# Side-chain swaps in a minibinder against a bacterial NAD metabolism ATPase/kinase-like protein

Target sequence: MRIIITGAESSGKSTIAEHLGRQFHLPYALEYARFYLEEKGPEYDLELLIRLSRLHLKYQRAEVDPEVPIGIFDTDMINYKIWAEEVFGHCPGQIFEAVEQESSHVYLLCKPDLPWEADLLRESPNDREILYQRHLSEVKRLNRPYVIVAGDGFQRLANAEAALESLMSLHTGRL

Starting minibinder, 76 residues: QPPGVKRTTLRGVELVVNNELQFAVFLFRIEDGDTTTYRVIFIDSHGEVEDVATTDSYEEALAAFTPRFREELASR

All structures and outcomes here are computed predictions, and none has been measured.

The site combines an exposed target strand with a neighboring helix. The binder's first strand pairs with that strand, its Gly12, Glu14 and Val16 making backbone hydrogen bonds to target Ala150, Ile148 and Tyr146. Binder Val13, Leu15 and Val17 face the target helix, as does part of the binder's own helix. Each mutant is built on the baseline, the best design so far, and compared with it.

## Lys6Ser/Leu10Met

On the binder's first strand, Lys6 rests against target Trp116, and Leu10 grazes the region around target Gly151 and Gln155. It seems from the prediction that this mutant binds far less strongly than the baseline. No reliable pose emerges, so neither swap can be singled out.

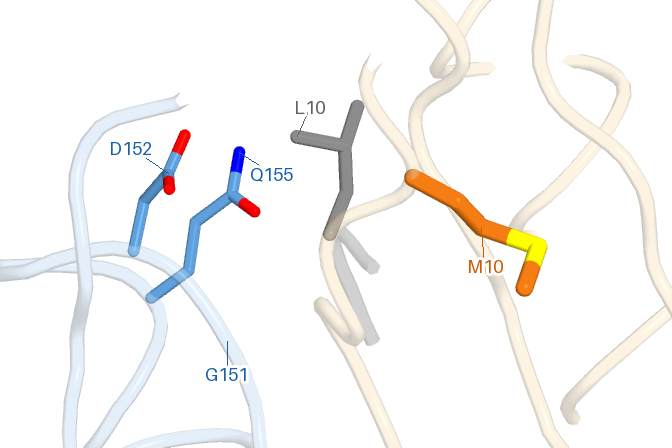
Leu10Met overlaid on the baseline pose, with the old side chain gray, the new one orange, and target Gly151, Asp152 and Gln155 blue. Here and below, any dashes link polar atoms that lie close in one sampled model; the discussion ignores those that don't recur across predictions.

## Val13Arg/Asn19Glu

Binder Val13 touches target Ala162, while Asn19, in the following loop, hydrogen-bonds to target Asn143 and the Lys140 backbone. Introducing these swaps sharply lowers predicted affinity. The binder's placement becomes uncertain. Arginine may crowd the target helix, and glutamate cannot donate side-chain hydrogen bonds as asparagine does.

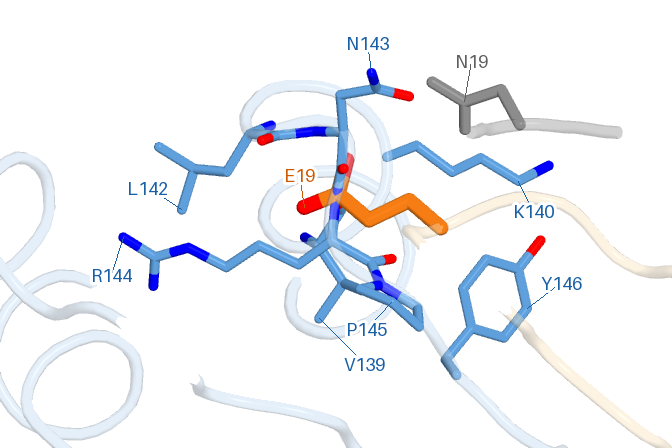
Asn19Glu overlaid on the baseline pose, near target Lys140 and Asn143.

## Gly12Trp/Arg29Tyr

Binder Gly12 pairs with the backbone of target Ala150, whereas Arg29, on the second strand, has no lasting target contact. Against the baseline, modelled binding is far weaker. There is no dependable pose, but a bulky indole in place of glycine could obstruct strand pairing.

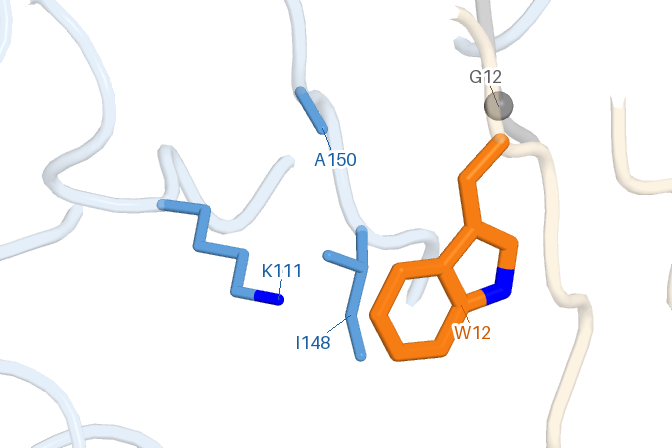
Gly12Trp with target Lys111, Ile148 and Ala150.

## Leu15Tyr/Tyr58Glu

Binder Leu15 lies against target Ser166 and Leu170, and Tyr58, on the binder helix, hydrogen-bonds to target Gln155. This mutant is predicted to bind much less strongly than the baseline. Its contacts are unresolved. Tyrosine may be too large for leucine's space, or glutamate may be a poor substitute for an uncharged ring.

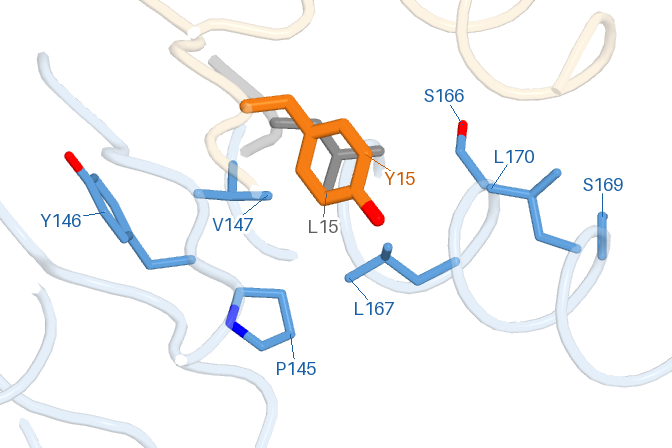
Leu15Tyr with target Pro145, Val147, Ser166 and Leu170.

## Leu10His

Binder Leu10 only brushes target Ala150 through Asp152, Gln155 and Asn159. Introducing histidine alone greatly lowers computed affinity and leaves no trustworthy pose. Such light contacts hardly explain the loss, so leucine's shape may help hold the binder strand in position.

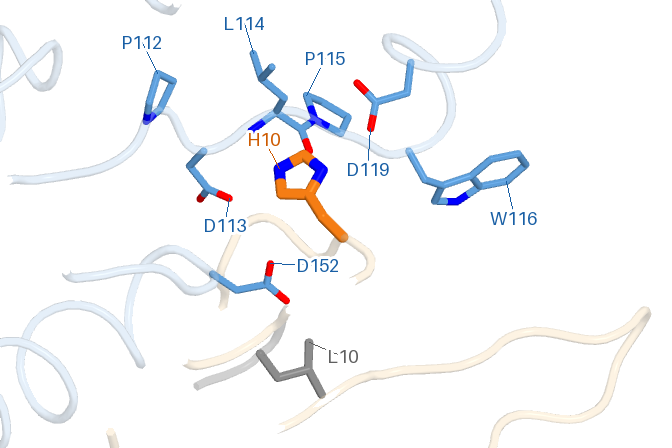
Leu10His overlaid on the baseline pose, with target Pro115, Trp116 and Asp152.

## Glu14Asp/Asn18Gln

Binder Glu14 pairs with and leans on target Ile148, while loop residue Asn18 skims target Asn143. Relative to the baseline, predicted binding is far weaker, with no settled arrangement. Aspartate is shorter than glutamate and less suited to strands, which may matter, though its effect is not isolated.

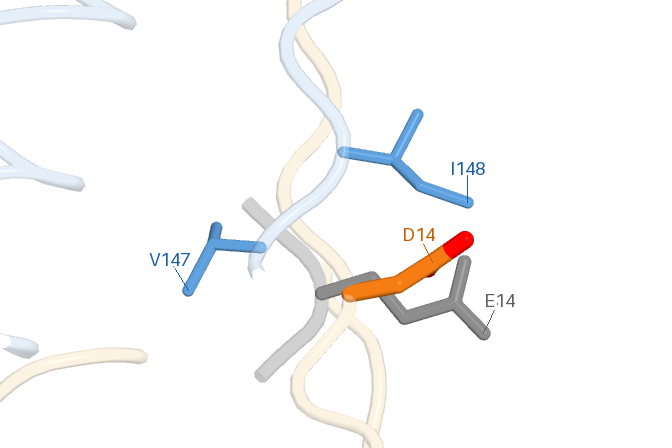
Glu14Asp with target Val147 and Ile148.

## Glu14Arg/Asn19His

These swaps replace binder Glu14, beside target Ile148, and binder Asn19, which bonds to target Lys140 and Asn143. The mutant appears, by computation, to bind far less strongly than the baseline. It cannot be placed reliably. Charge reversal on the strand or a ring in place of the loop's small amide could be responsible.

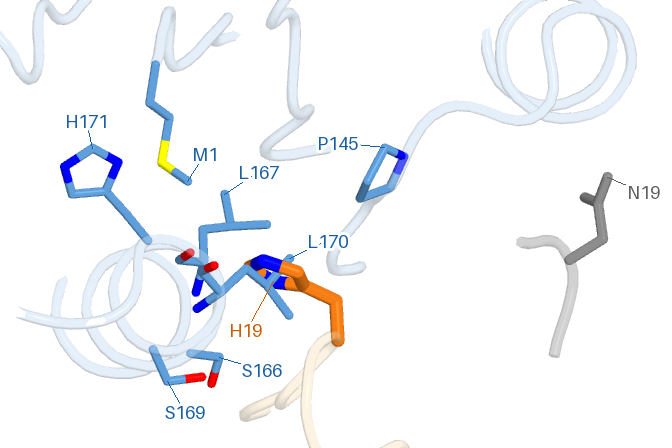
Asn19His overlaid on the baseline pose, with target Pro145, Ser166 and Leu170.

## Pro3Val

Pro3 sits in the binder's opening loop, without a persistent target contact. Introducing valine keeps predicted affinity about the same. Valine also stays off the interface, which probably explains the tolerance. The starting design remains the baseline.

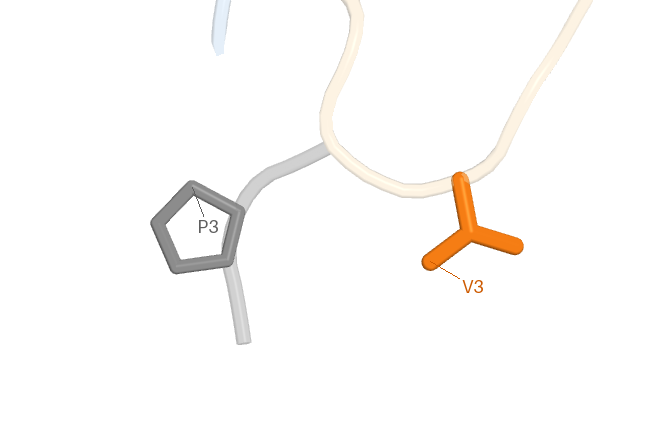
Pro3Val, with the old binder overlaid on the new pose and no target residue close enough to draw.

## Arg39His

Arg39, on the binder's third strand, makes no sustained contact with the target. Compared with the baseline, modelled binding is stronger. His39 makes no such contact either, but binder Gly12 trades its backbone hydrogen bond with target Ala150 for one with target Asn159. The contacts do not explain the gain, which may be indirect. Arg39His joins the baseline.

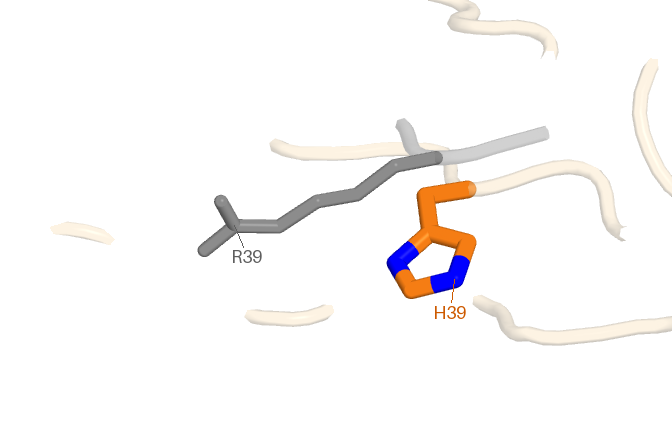
Arg39His, with no target residue close enough to draw.

## Leu10Ser/Asn19Ser

In this baseline, the backbone of binder Leu10 hydrogen-bonds to target Asn159, and binder Asn19 still engages target Lys140 and Asn143. The mutant is expected to bind far less strongly. No clear pose forms. Serine may be too small to replace leucine's packing or too short to reach asparagine's partners.

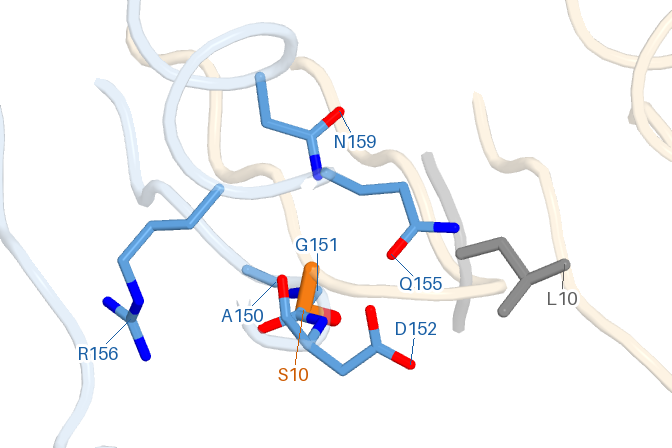
Leu10Ser overlaid on the baseline pose, near target Gly151, Gln155 and Asn159.

## Arg11Lys/Val13Glu

On the binder's first strand, Arg11 touches target Ala158 and hydrogen-bonds to target Asn159, while Val13 meets target Ala162. Introducing the pair steeply lowers predicted affinity, and the geometry becomes uncertain. Lysine keeps the charge but lacks arginine's spread of hydrogen-bond donors, and glutamate may put a charge against a nonpolar patch.

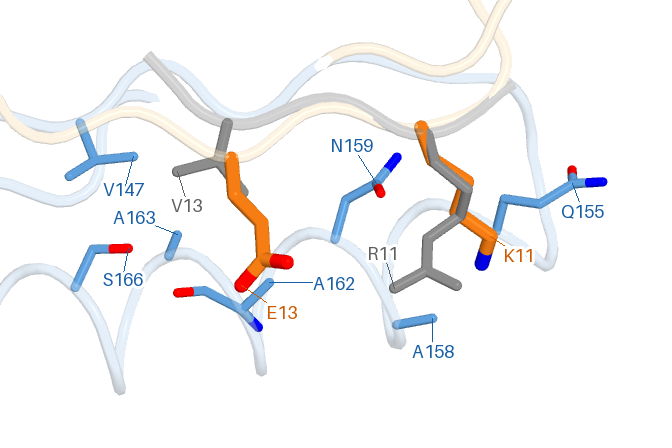
Arg11Lys and Val13Glu overlaid on the baseline pose, with target Ala158, Asn159 and Ala162.

## Thr9Arg/Glu14Pro

Binder Thr9 lightly contacts target Ala150 through Asp152, and Glu14, farther along the strand, pairs with target Ile148. Against the baseline, computed binding is far weaker, without a credible pose. Proline lacks a backbone NH and plausibly breaks the pairing, although arginine may contribute.

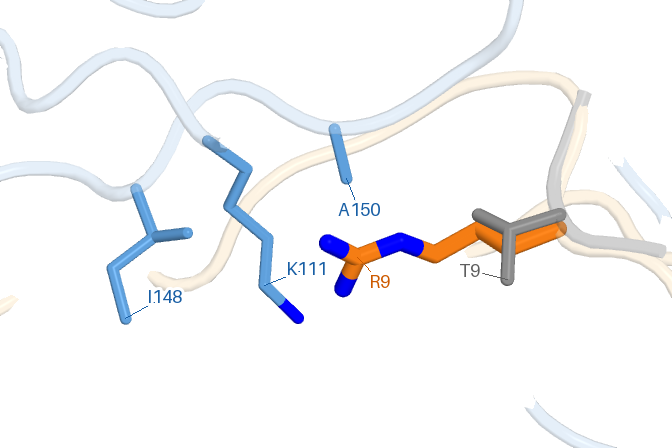
Thr9Arg overlaid on the baseline pose, with target Lys111, Ile148 and Ala150.

## Leu62Asp/Phe69His

On the binder helix, Leu62 has no regular target partner, and Phe69 rests on target Ala162. It seems from the prediction that this mutant binds more strongly than the baseline.

His69 keeps that packing and adds hydrogen bonds to target Ser166 and the Ala162 backbone, while Asp62 just reaches target Gln155. Elsewhere, binder Arg11 settles against target Asn159, and binder Gly12 switches its hydrogen bond back to target Ala150. A ring that both packs and hydrogen-bonds likely suits this partly polar surface, though neither swap is tested alone. Both are carried forward.

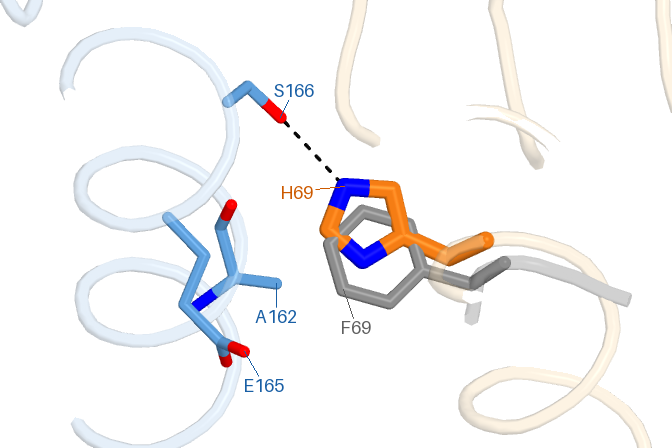
Phe69His with target Ala162, Glu165 and Ser166.

## Asn18Lys

Binder Asn18 makes only glancing contact with target Asn143. Introducing lysine leaves modelled affinity about level. Its contact is just as light, suggesting that this loop side chain contributes little. The baseline keeps asparagine.

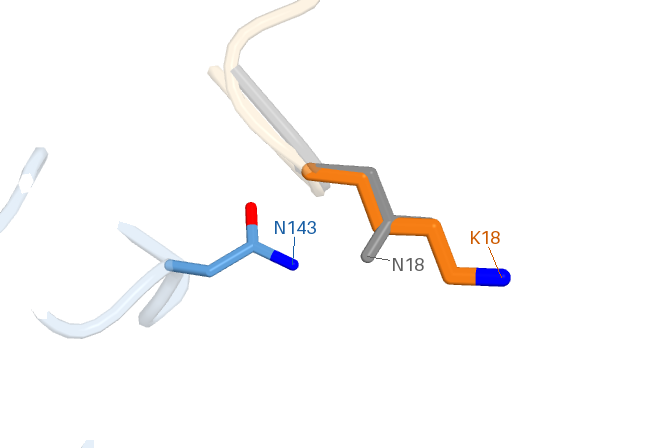
Asn18Lys with target Asn143.

## Gly12Leu

Binder Gly12 is again paired with the backbone of target Ala150. Relative to the baseline, predicted binding is far weaker, and no dependable pose remains. Together with the earlier tryptophan mutant, this single swap suggests that the position lacks room for a large side chain or needs glycine's backbone freedom.

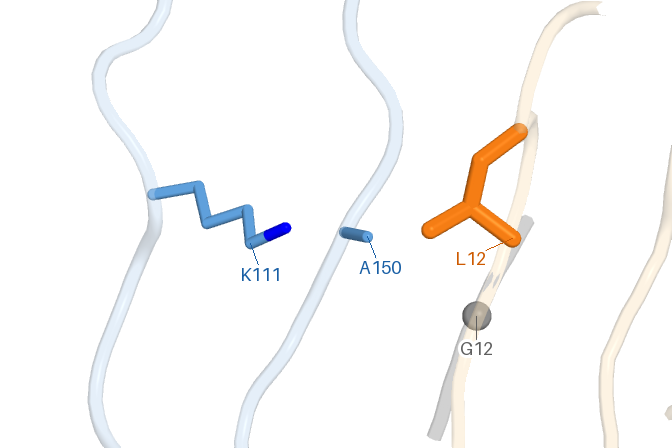
Gly12Leu overlaid on the baseline pose, near target Lys111 and Ala150.

## Arg11Leu/Val17Trp

Binder Arg11 lies against target Gln155 and Asn159, hydrogen-bonding to the latter, and binder Val17 touches target Pro145 and Leu170. This mutant is predicted to bind much less strongly than the baseline. Its placement is unresolved. Leucine cannot form side-chain hydrogen bonds, and tryptophan may overfill valine's space.

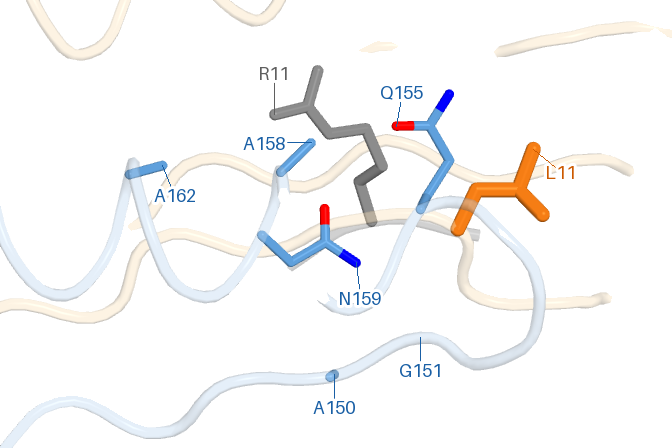
Arg11Leu overlaid on the baseline pose, with target Gln155, Ala158 and Asn159.

## Tyr58Leu/Pro67Ala

On the binder helix, Tyr58 contacts target Phe154 and hydrogen-bonds to target Gln155, while Pro67 has no stable target contact. Introducing these swaps raises predicted affinity.

Leu58 gives up the hydrogen bond but stays against target Phe154, which binder Leu10 and Arg11 now also touch. Arg11 leaves target Gln155 and gains a hydrogen bond to the backbone of target Ala158. Ala67 remains off the interface. Leucine may allow closer packing around the target's aromatic ring, and alanine may steady the binder helix, but their shares cannot be separated. Both swaps are kept.

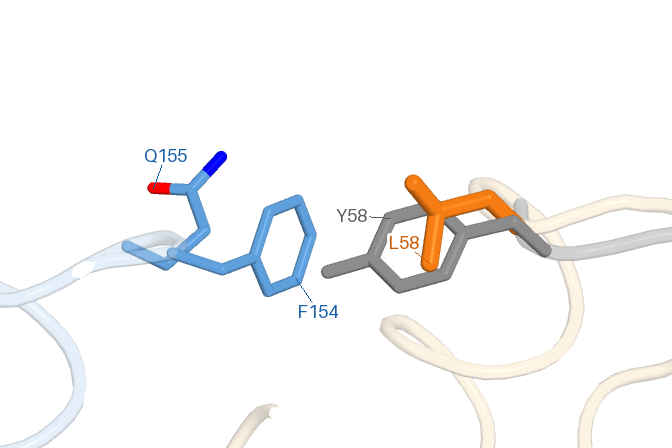
Tyr58Leu with target Phe154 and Gln155.

## The resulting design and what the target favors

The best design carries Arg39His/Tyr58Leu/Leu62Asp/Pro67Ala/Phe69His. It has a confidently modelled interface and is predicted to bind far more strongly than the start.

Final sequence: QPPGVKRTTLRGVELVVNNELQFAVFLFRIEDGDTTTYHVIFIDSHGEVEDVATTDSLEEADAAFTARHREELASR

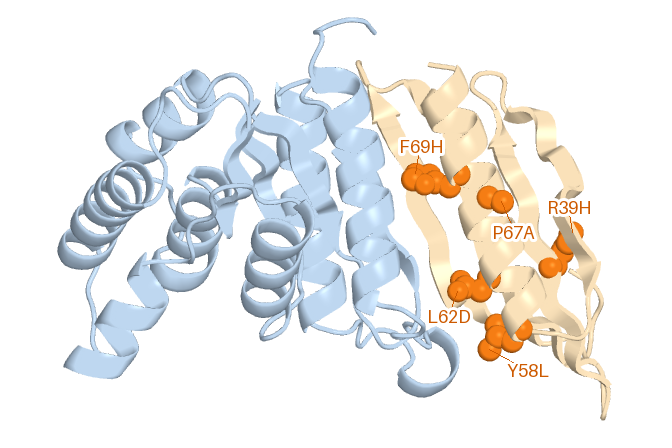
The final complex, with the target pale blue, the binder pale orange, and side chains that differ from the start as orange spheres.

The predictions favor a binder strand that pairs with target Tyr146, Ile148 and Ala150 through Val16, Glu14 and a side-chain-free Gly12. Moderately sized aliphatic residues, binder Leu15 and Val17, cover the patch around target Leu170. Hydrogen-bond donors flank the pairing, with binder Arg11 at target Ala158 and Asn159, and binder Asn19 at target Lys140 and Asn143.

In the favored design, binder Leu10, Leu27 and Leu58 give target Phe154 nonpolar neighbors, joined by binder Arg11 and Asp62. Along the target helix, binder His69 offers a polar ring to Ala162 and Ser166, and binder Leu73 rests on target Glu165 and Ser166.

The predictions most clearly disfavor bulk at binder position 12 and histidine at 10. Paired swaps, which are less conclusive, also warn against charge at 13, large aromatics at 15 and 17, and replacing Arg11, Glu14 or Asn19. Valine at 3 and lysine at 18 are tolerated, while the predicted gains come from swaps that leave the pairing strand intact.